A tryptophan sits on a helix at this binding site, offering a broad aromatic face between a glutamate-rich stretch and a tyrosine-rich pair of strands. It belongs to the target, a CinA C-terminal domain-containing protein from Lactobacillales. The binder is a 93-residue minibinder with an N-terminal loop and two helices. Every structure and outcome here comes from computation, not from an experiment.

Target sequence: MTLEETLVNELLSRHITITAAESLTAGEFQSTLGNVPGVSEVFEGGFVTYSNQVKEQLLQIPSEVIDENGVVSEPTAIWMANQARSIMNKDLGVSFTGVAGPDTLEGDPAGTVWIGIAYGTQYTYAKQFHFTGDRNQIRAAAVKAGLEMALDMIHRY

Starting design, the initial lead: NPPNPRDLEGETPEERQERLMDGIEGNIRDTRYEIEVIRRAIRKLEENRRNNPGMSEEDRRRDEELMRKYRRMLEQLLEKLRALEARLEELAQ

We begin with R40T, on the binder's first helix, where the arginine forms a salt bridge with target E68. The change is predicted to leave the binder holding the target much less tightly, and no reliable pose emerges. Short, neutral threonine presumably cannot replace that long charged link.

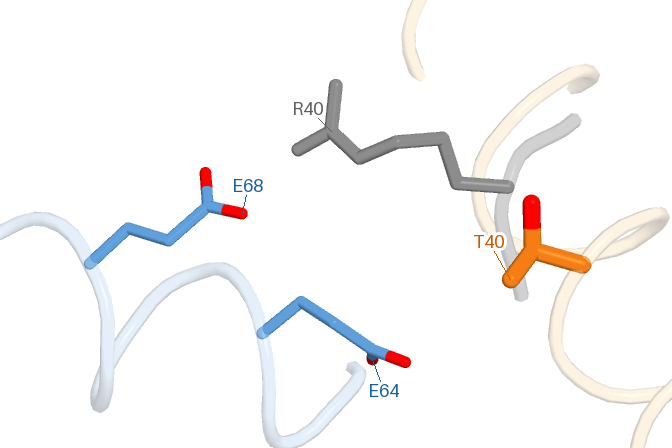
R40T beside target E64 and E68, with the old side chain in gray, the new one in orange and target residues in blue. These views use one predicted model apiece and draw its polar contacts as dashes; the text counts only contacts that most of the models share.

Next is E34Q, also on the first helix, where the glutamate rests against the target's tryptophan, W79. This variant is expected to bind less tightly than the current lead. Glutamine still rests on W79, while binder N27 gains target Y123 and binder K69 loses target Q60. These contacts do not clearly explain the drop.

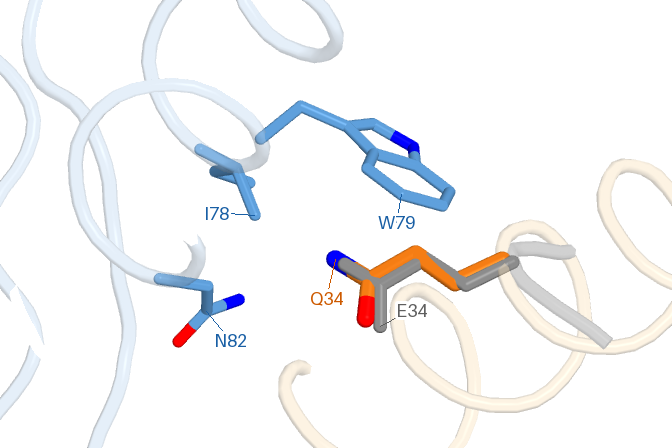
E34Q with target I78, W79 and N82.

The following design combines P3V, N27H and Y33R. The loop proline grazes target R14, Y119 and Y157; on the first helix, the asparagine hydrogen-bonds to the backbone of target Q122, and the tyrosine to target E68 and N69. Set against the current lead, its predicted binding is far inferior. The model cannot place it confidently. Disturbed hydrogen bonds are plausible culprits, but no single change can be blamed.

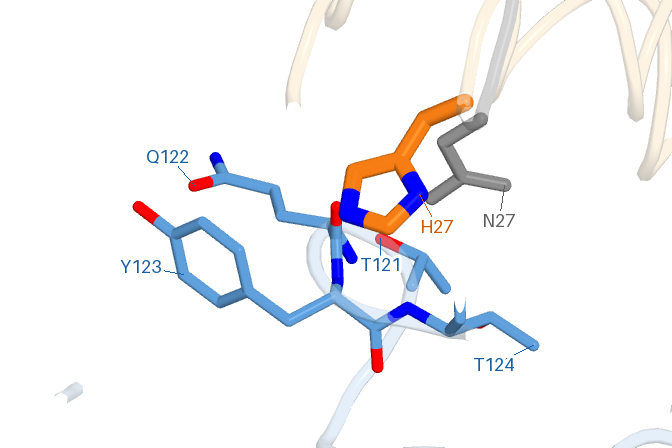
N27H laid onto the earlier pose, with target T121, Q122, Y123 and T124.

R40F returns to the arginine paired with target E68. In the prediction, it leaves binding much weaker, with no dependable pose. Phenylalanine supplies the bulk that threonine lacks, so size alone seems unable to substitute for arginine's charged tip.

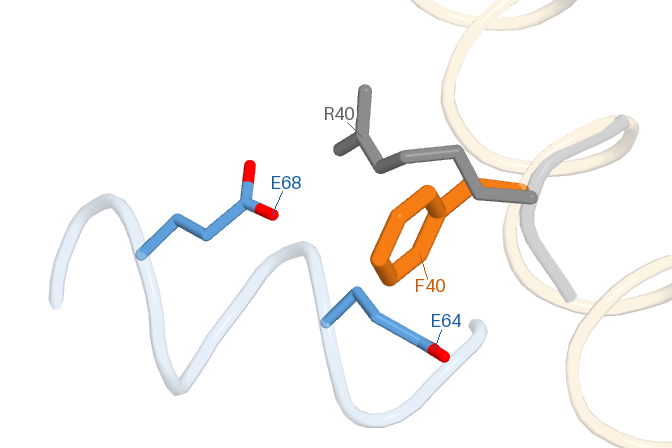
R40F laid onto the earlier pose, with target E64 and E68.

Now take L8F, L20M and Y33F. The loop leucine touches target R156, the helical leucine touches target Y157, and the tyrosine bonds to target E68 and N69. This variant is modelled as binding far less tightly than the current lead, and its placement is uncertain. Phenylalanine lacks tyrosine's hydrogen-bonding hydroxyl, which may matter, though either leucine change could also contribute.

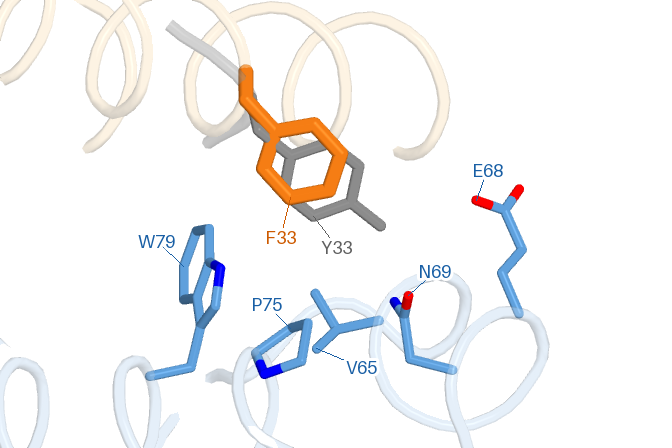
Y33F with target V65, E68, N69, P75 and W79.

R19N, E34R and L84E come together. Binder R19, on the first helix, lies near the like-charged target R156; E34 rests on target W79; and L84, on the second helix, lies against target Q122. Compared with the current lead, computed binding is much poorer, and no trustworthy pose results. Every change alters charge, and their effects cannot be separated.

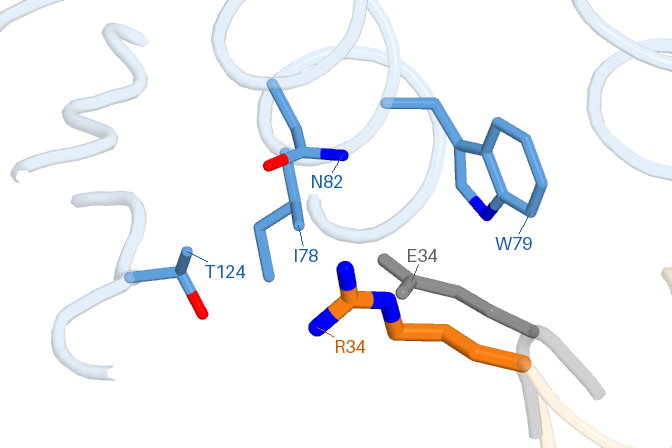
E34R with target I78, W79, N82 and T124.

Consider P2E, G26R and V37T. The loop proline lies against target Y119 and Y123; on the first helix, the glycine has no steady contact and the valine meets target P62 and W79. Together, the changes are predicted to tighten binding, and this design becomes the current lead. Binder E2 touches target Y125, forms a salt bridge with R156 and hydrogen-bonds to Y157. Binder R26 brushes target T124, T37 brushes target E64 and V65, and binder I24 and N27 now pack against target Q122. The new charge pair may help, but the credit belongs to the set.

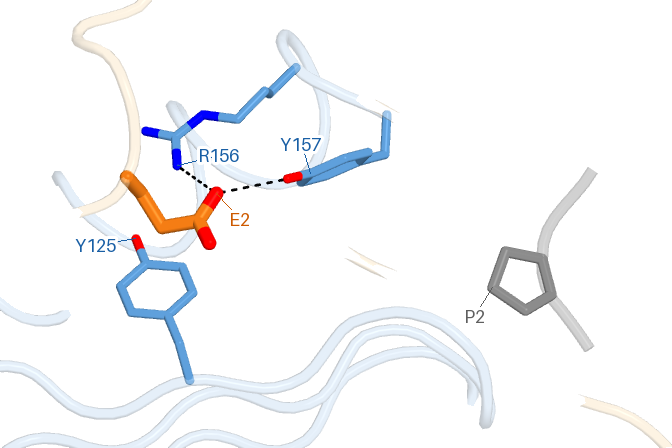
P2E with the old binder laid onto the new pose, beside target Y125, R156 and Y157.

D30N alters a first-helix aspartate that only skims target I78 and T124. The variant is expected to bind much more tightly than the current lead, and takes its place. Asparagine settles against target I78 and hydrogen-bonds to the backbone of T124. The pose shifts, bringing binder N27 onto target T124 and T37 onto target E64 and V65, while some N-terminal loop contacts disappear. A neutral amide probably suits this spot because it is easier to bury than a carboxylate and can donate a hydrogen bond.

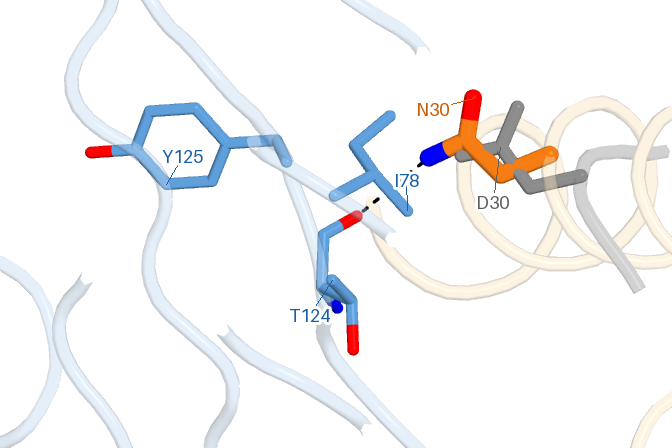
D30N with target I78, T124 and Y125.

R6E reverses the charge of a loop arginine that touches target R14, another positive residue. Against the current lead, predicted binding is indistinguishable, so the change is not kept. The glutamate finds no steady partner, suggesting that this position contributes little either way.

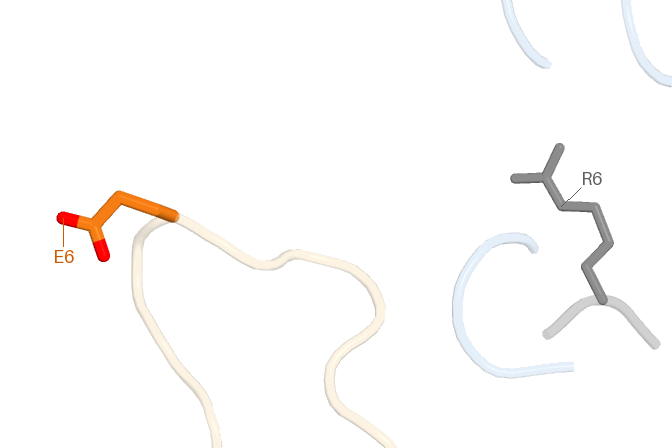
R6E with the old binder laid onto the new pose and no target residue near enough to draw.

Next come I38Y and K44E on the first helix, with L77R on the second. The isoleucine nestles against target P62 and W79, the lysine grazes target E64, and the leucine grazes W79. The changes leave predicted binding far weaker, without a credible pose. Crowding or new charge near the tryptophan could be responsible, as could an acid facing target E64.

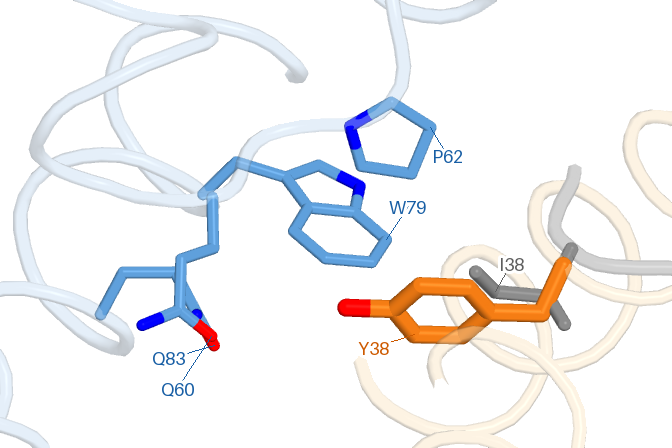
I38Y laid onto the earlier pose, with target Q60, P62, W79 and Q83.

R19E, R40K and A41M all fall on the first helix. Binder R19 now touches target R156 and bonds to its backbone, R40 pairs with target E68, and A41 sits against target E64. This variant is computed to bind much less tightly than the current lead. Binder E19 makes a salt bridge with target R156, but K40 pairs with target E64 instead of E68. Binder M41 reaches target P62, which binder I38 loses. New salt bridges evidently guarantee nothing; the trouble may lie around positions 40 and 41, though neither is isolated here.

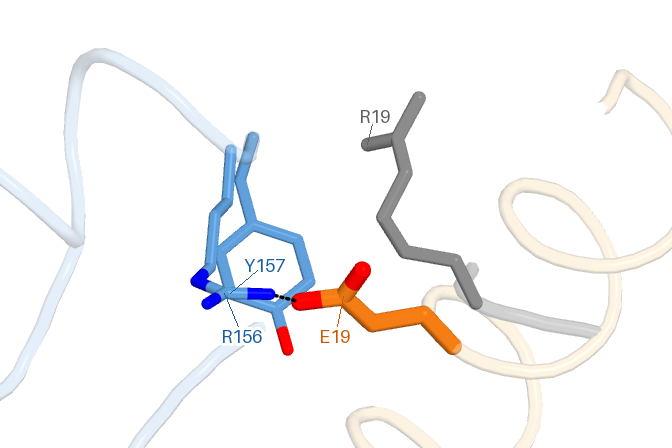
R19E with target R156 and Y157.

P5L replaces a loop proline that just brushes target Y157. Its predicted binding is inferior to the current lead's. Leucine makes no lasting contact. So small a contact loss explains little, but proline's rigidity may help shape the loop.

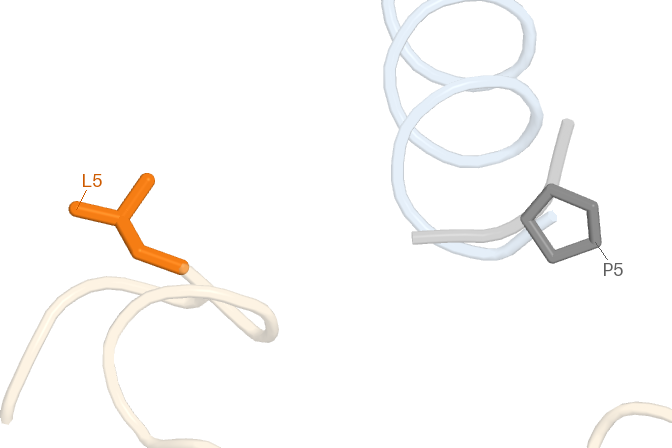
P5L with the old binder laid onto the new pose and no target residue close enough to show.

Now combine E2D, R26F and K69T. In the current lead, binder E2 touches target G120 and hydrogen-bonds to T121, R26 lies on target Y125, and K69, on the second helix, grazes target Q60. The changes are predicted to leave binding about as tight, and the lead stands. Binder D2 loses steady contact, F26 stays on target Y125, and T69 meets target Q60. Binder N30 also loses its bond to target T124, so either that bond is dispensable or something compensates.

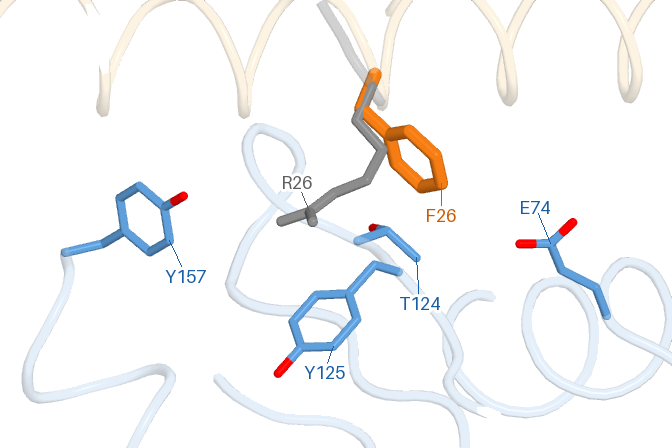
R26F with target E74, T124, Y125 and Y157.

K69L changes only the binder lysine that grazes target Q60. This variant is expected to bind far less tightly than the current lead. Leucine packs against Q60, but the pose moves: binder T37 and A41 lose target E64, and I38 loses target P62. Since threonine also touches Q60 in a tolerated design, the likelier problem is leucine's displacement of the first helix.

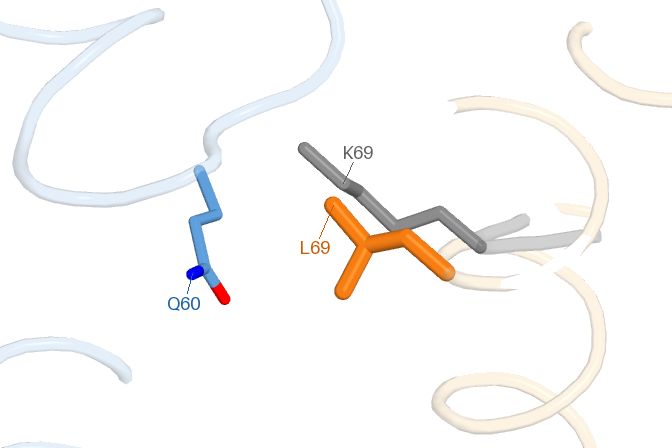
K69L with target Q60.

A41Q enlarges the binder alanine against target E64. Set beside the current lead, its modelled binding is far inferior. Glutamine hydrogen-bonds to target E64 and touches P62, yet the binder shifts. Binder R19 and N27 lose bonds to the backbones of target R156 and T121, and I24 leaves target Q122. As with methionine earlier, a longer side chain here may push the helix out of position.

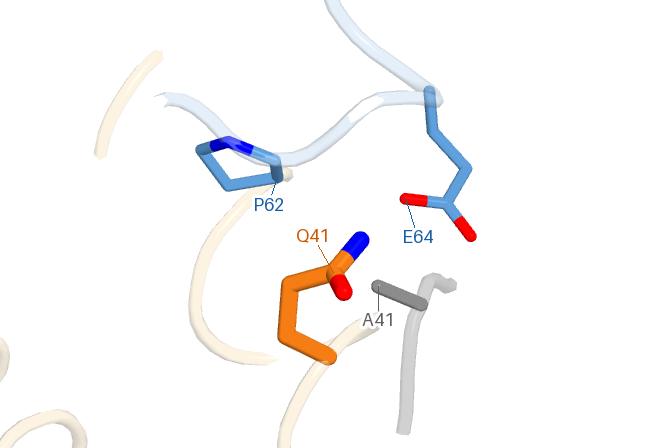
A41Q with target P62 and E64.

R19D, I24V and E34Y span the first helix. The arginine bonds to the backbone of target R156, the isoleucine lies against target Q122 and Y123, and the glutamate rests on target W79 while hydrogen-bonding to N82. Predicted binding becomes much weaker, and the model settles on no convincing pose. Any of these contacts could be disturbed, so the cause stays open.

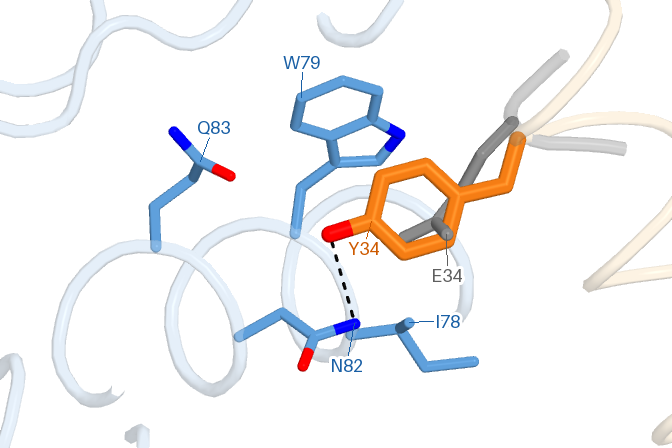
E34Y with target I78, W79, N82 and Q83.

E34Q appears again, now in a binder whose glutamate both touches target W79 and bonds to N82. The variant is predicted to bind about as tightly as the current lead, which is retained. Glutamine keeps W79 but not the bond to N82. The same change was unfavorable in the starting design, so its cost seems to depend on the surrounding interface.

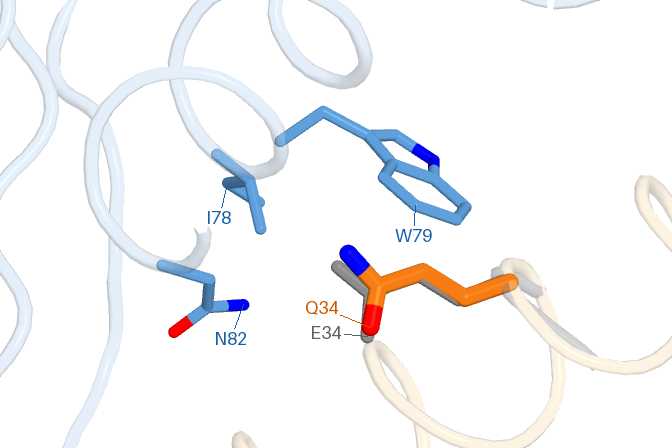
E34Q with target I78, W79 and N82.

L20F alters the first-helix leucine against target Y157. Its computed binding is indistinguishable from the current lead's, and it is not adopted. Phenylalanine keeps that contact, suggesting that either hydrophobic side chain serves.

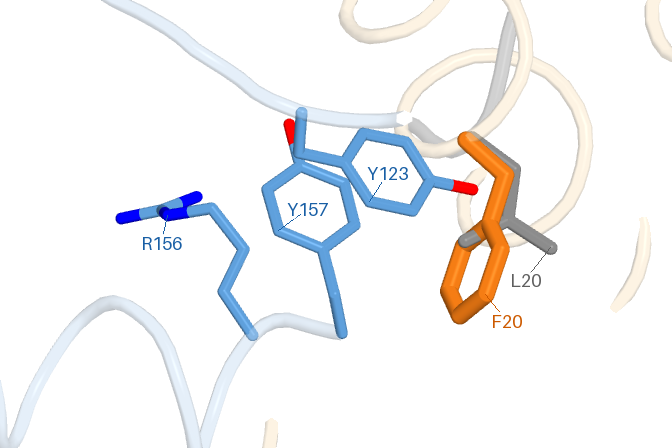
L20F with target Y123, R156 and Y157.

The best design overall carries P2E, G26R, D30N and V37T. It is predicted to bind far better than the start, with a confidently modelled interface.

Final sequence: NEPNPRDLEGETPEERQERLMDGIERNIRNTRYEIETIRRAIRKLEENRRNNPGMSEEDRRRDEELMRKYRRMLEQLLEKLRALEARLEELAQ

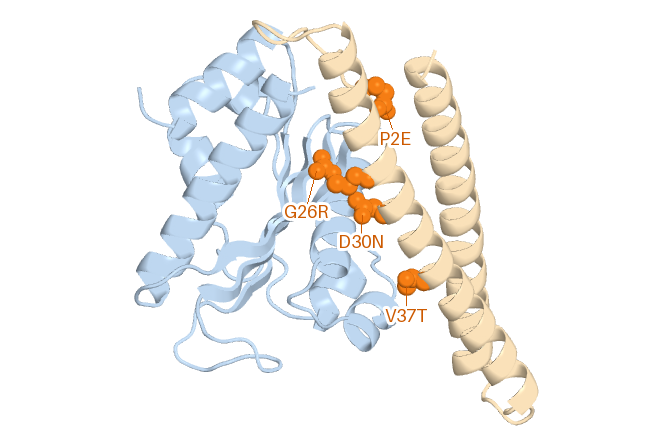
The whole final complex, with the target pale blue, the binder pale orange and side chains that differ from the start as orange spheres.

For this target, the predictions favor a first helix that runs from the strands across W79 to the acidic patch. The clearest preferences are neutral asparagine at binder position 30, against target I78 and T124; arginine at 40, reaching target E68; and small alanine at 41, beside target E64. Binder position 34 meets target W79 with glutamate or, in the improved design, glutamine. Position 20 accepts leucine or phenylalanine against target Y157. Binder I24 and N27 on the target's strands, Y33 at target N69, and I38 at target P62 and W79 also look worth keeping, although they were changed only in combinations. Likewise, binder E2, R26 and T37 are supported only as a group.

The predictions argue against aspartate at binder position 30, losing the arginine at 40, longer side chains at 41, and leucine at 5 or 69. Above all, they disfavor gaining a local contact at the cost of how the rest of the helix sits on the target.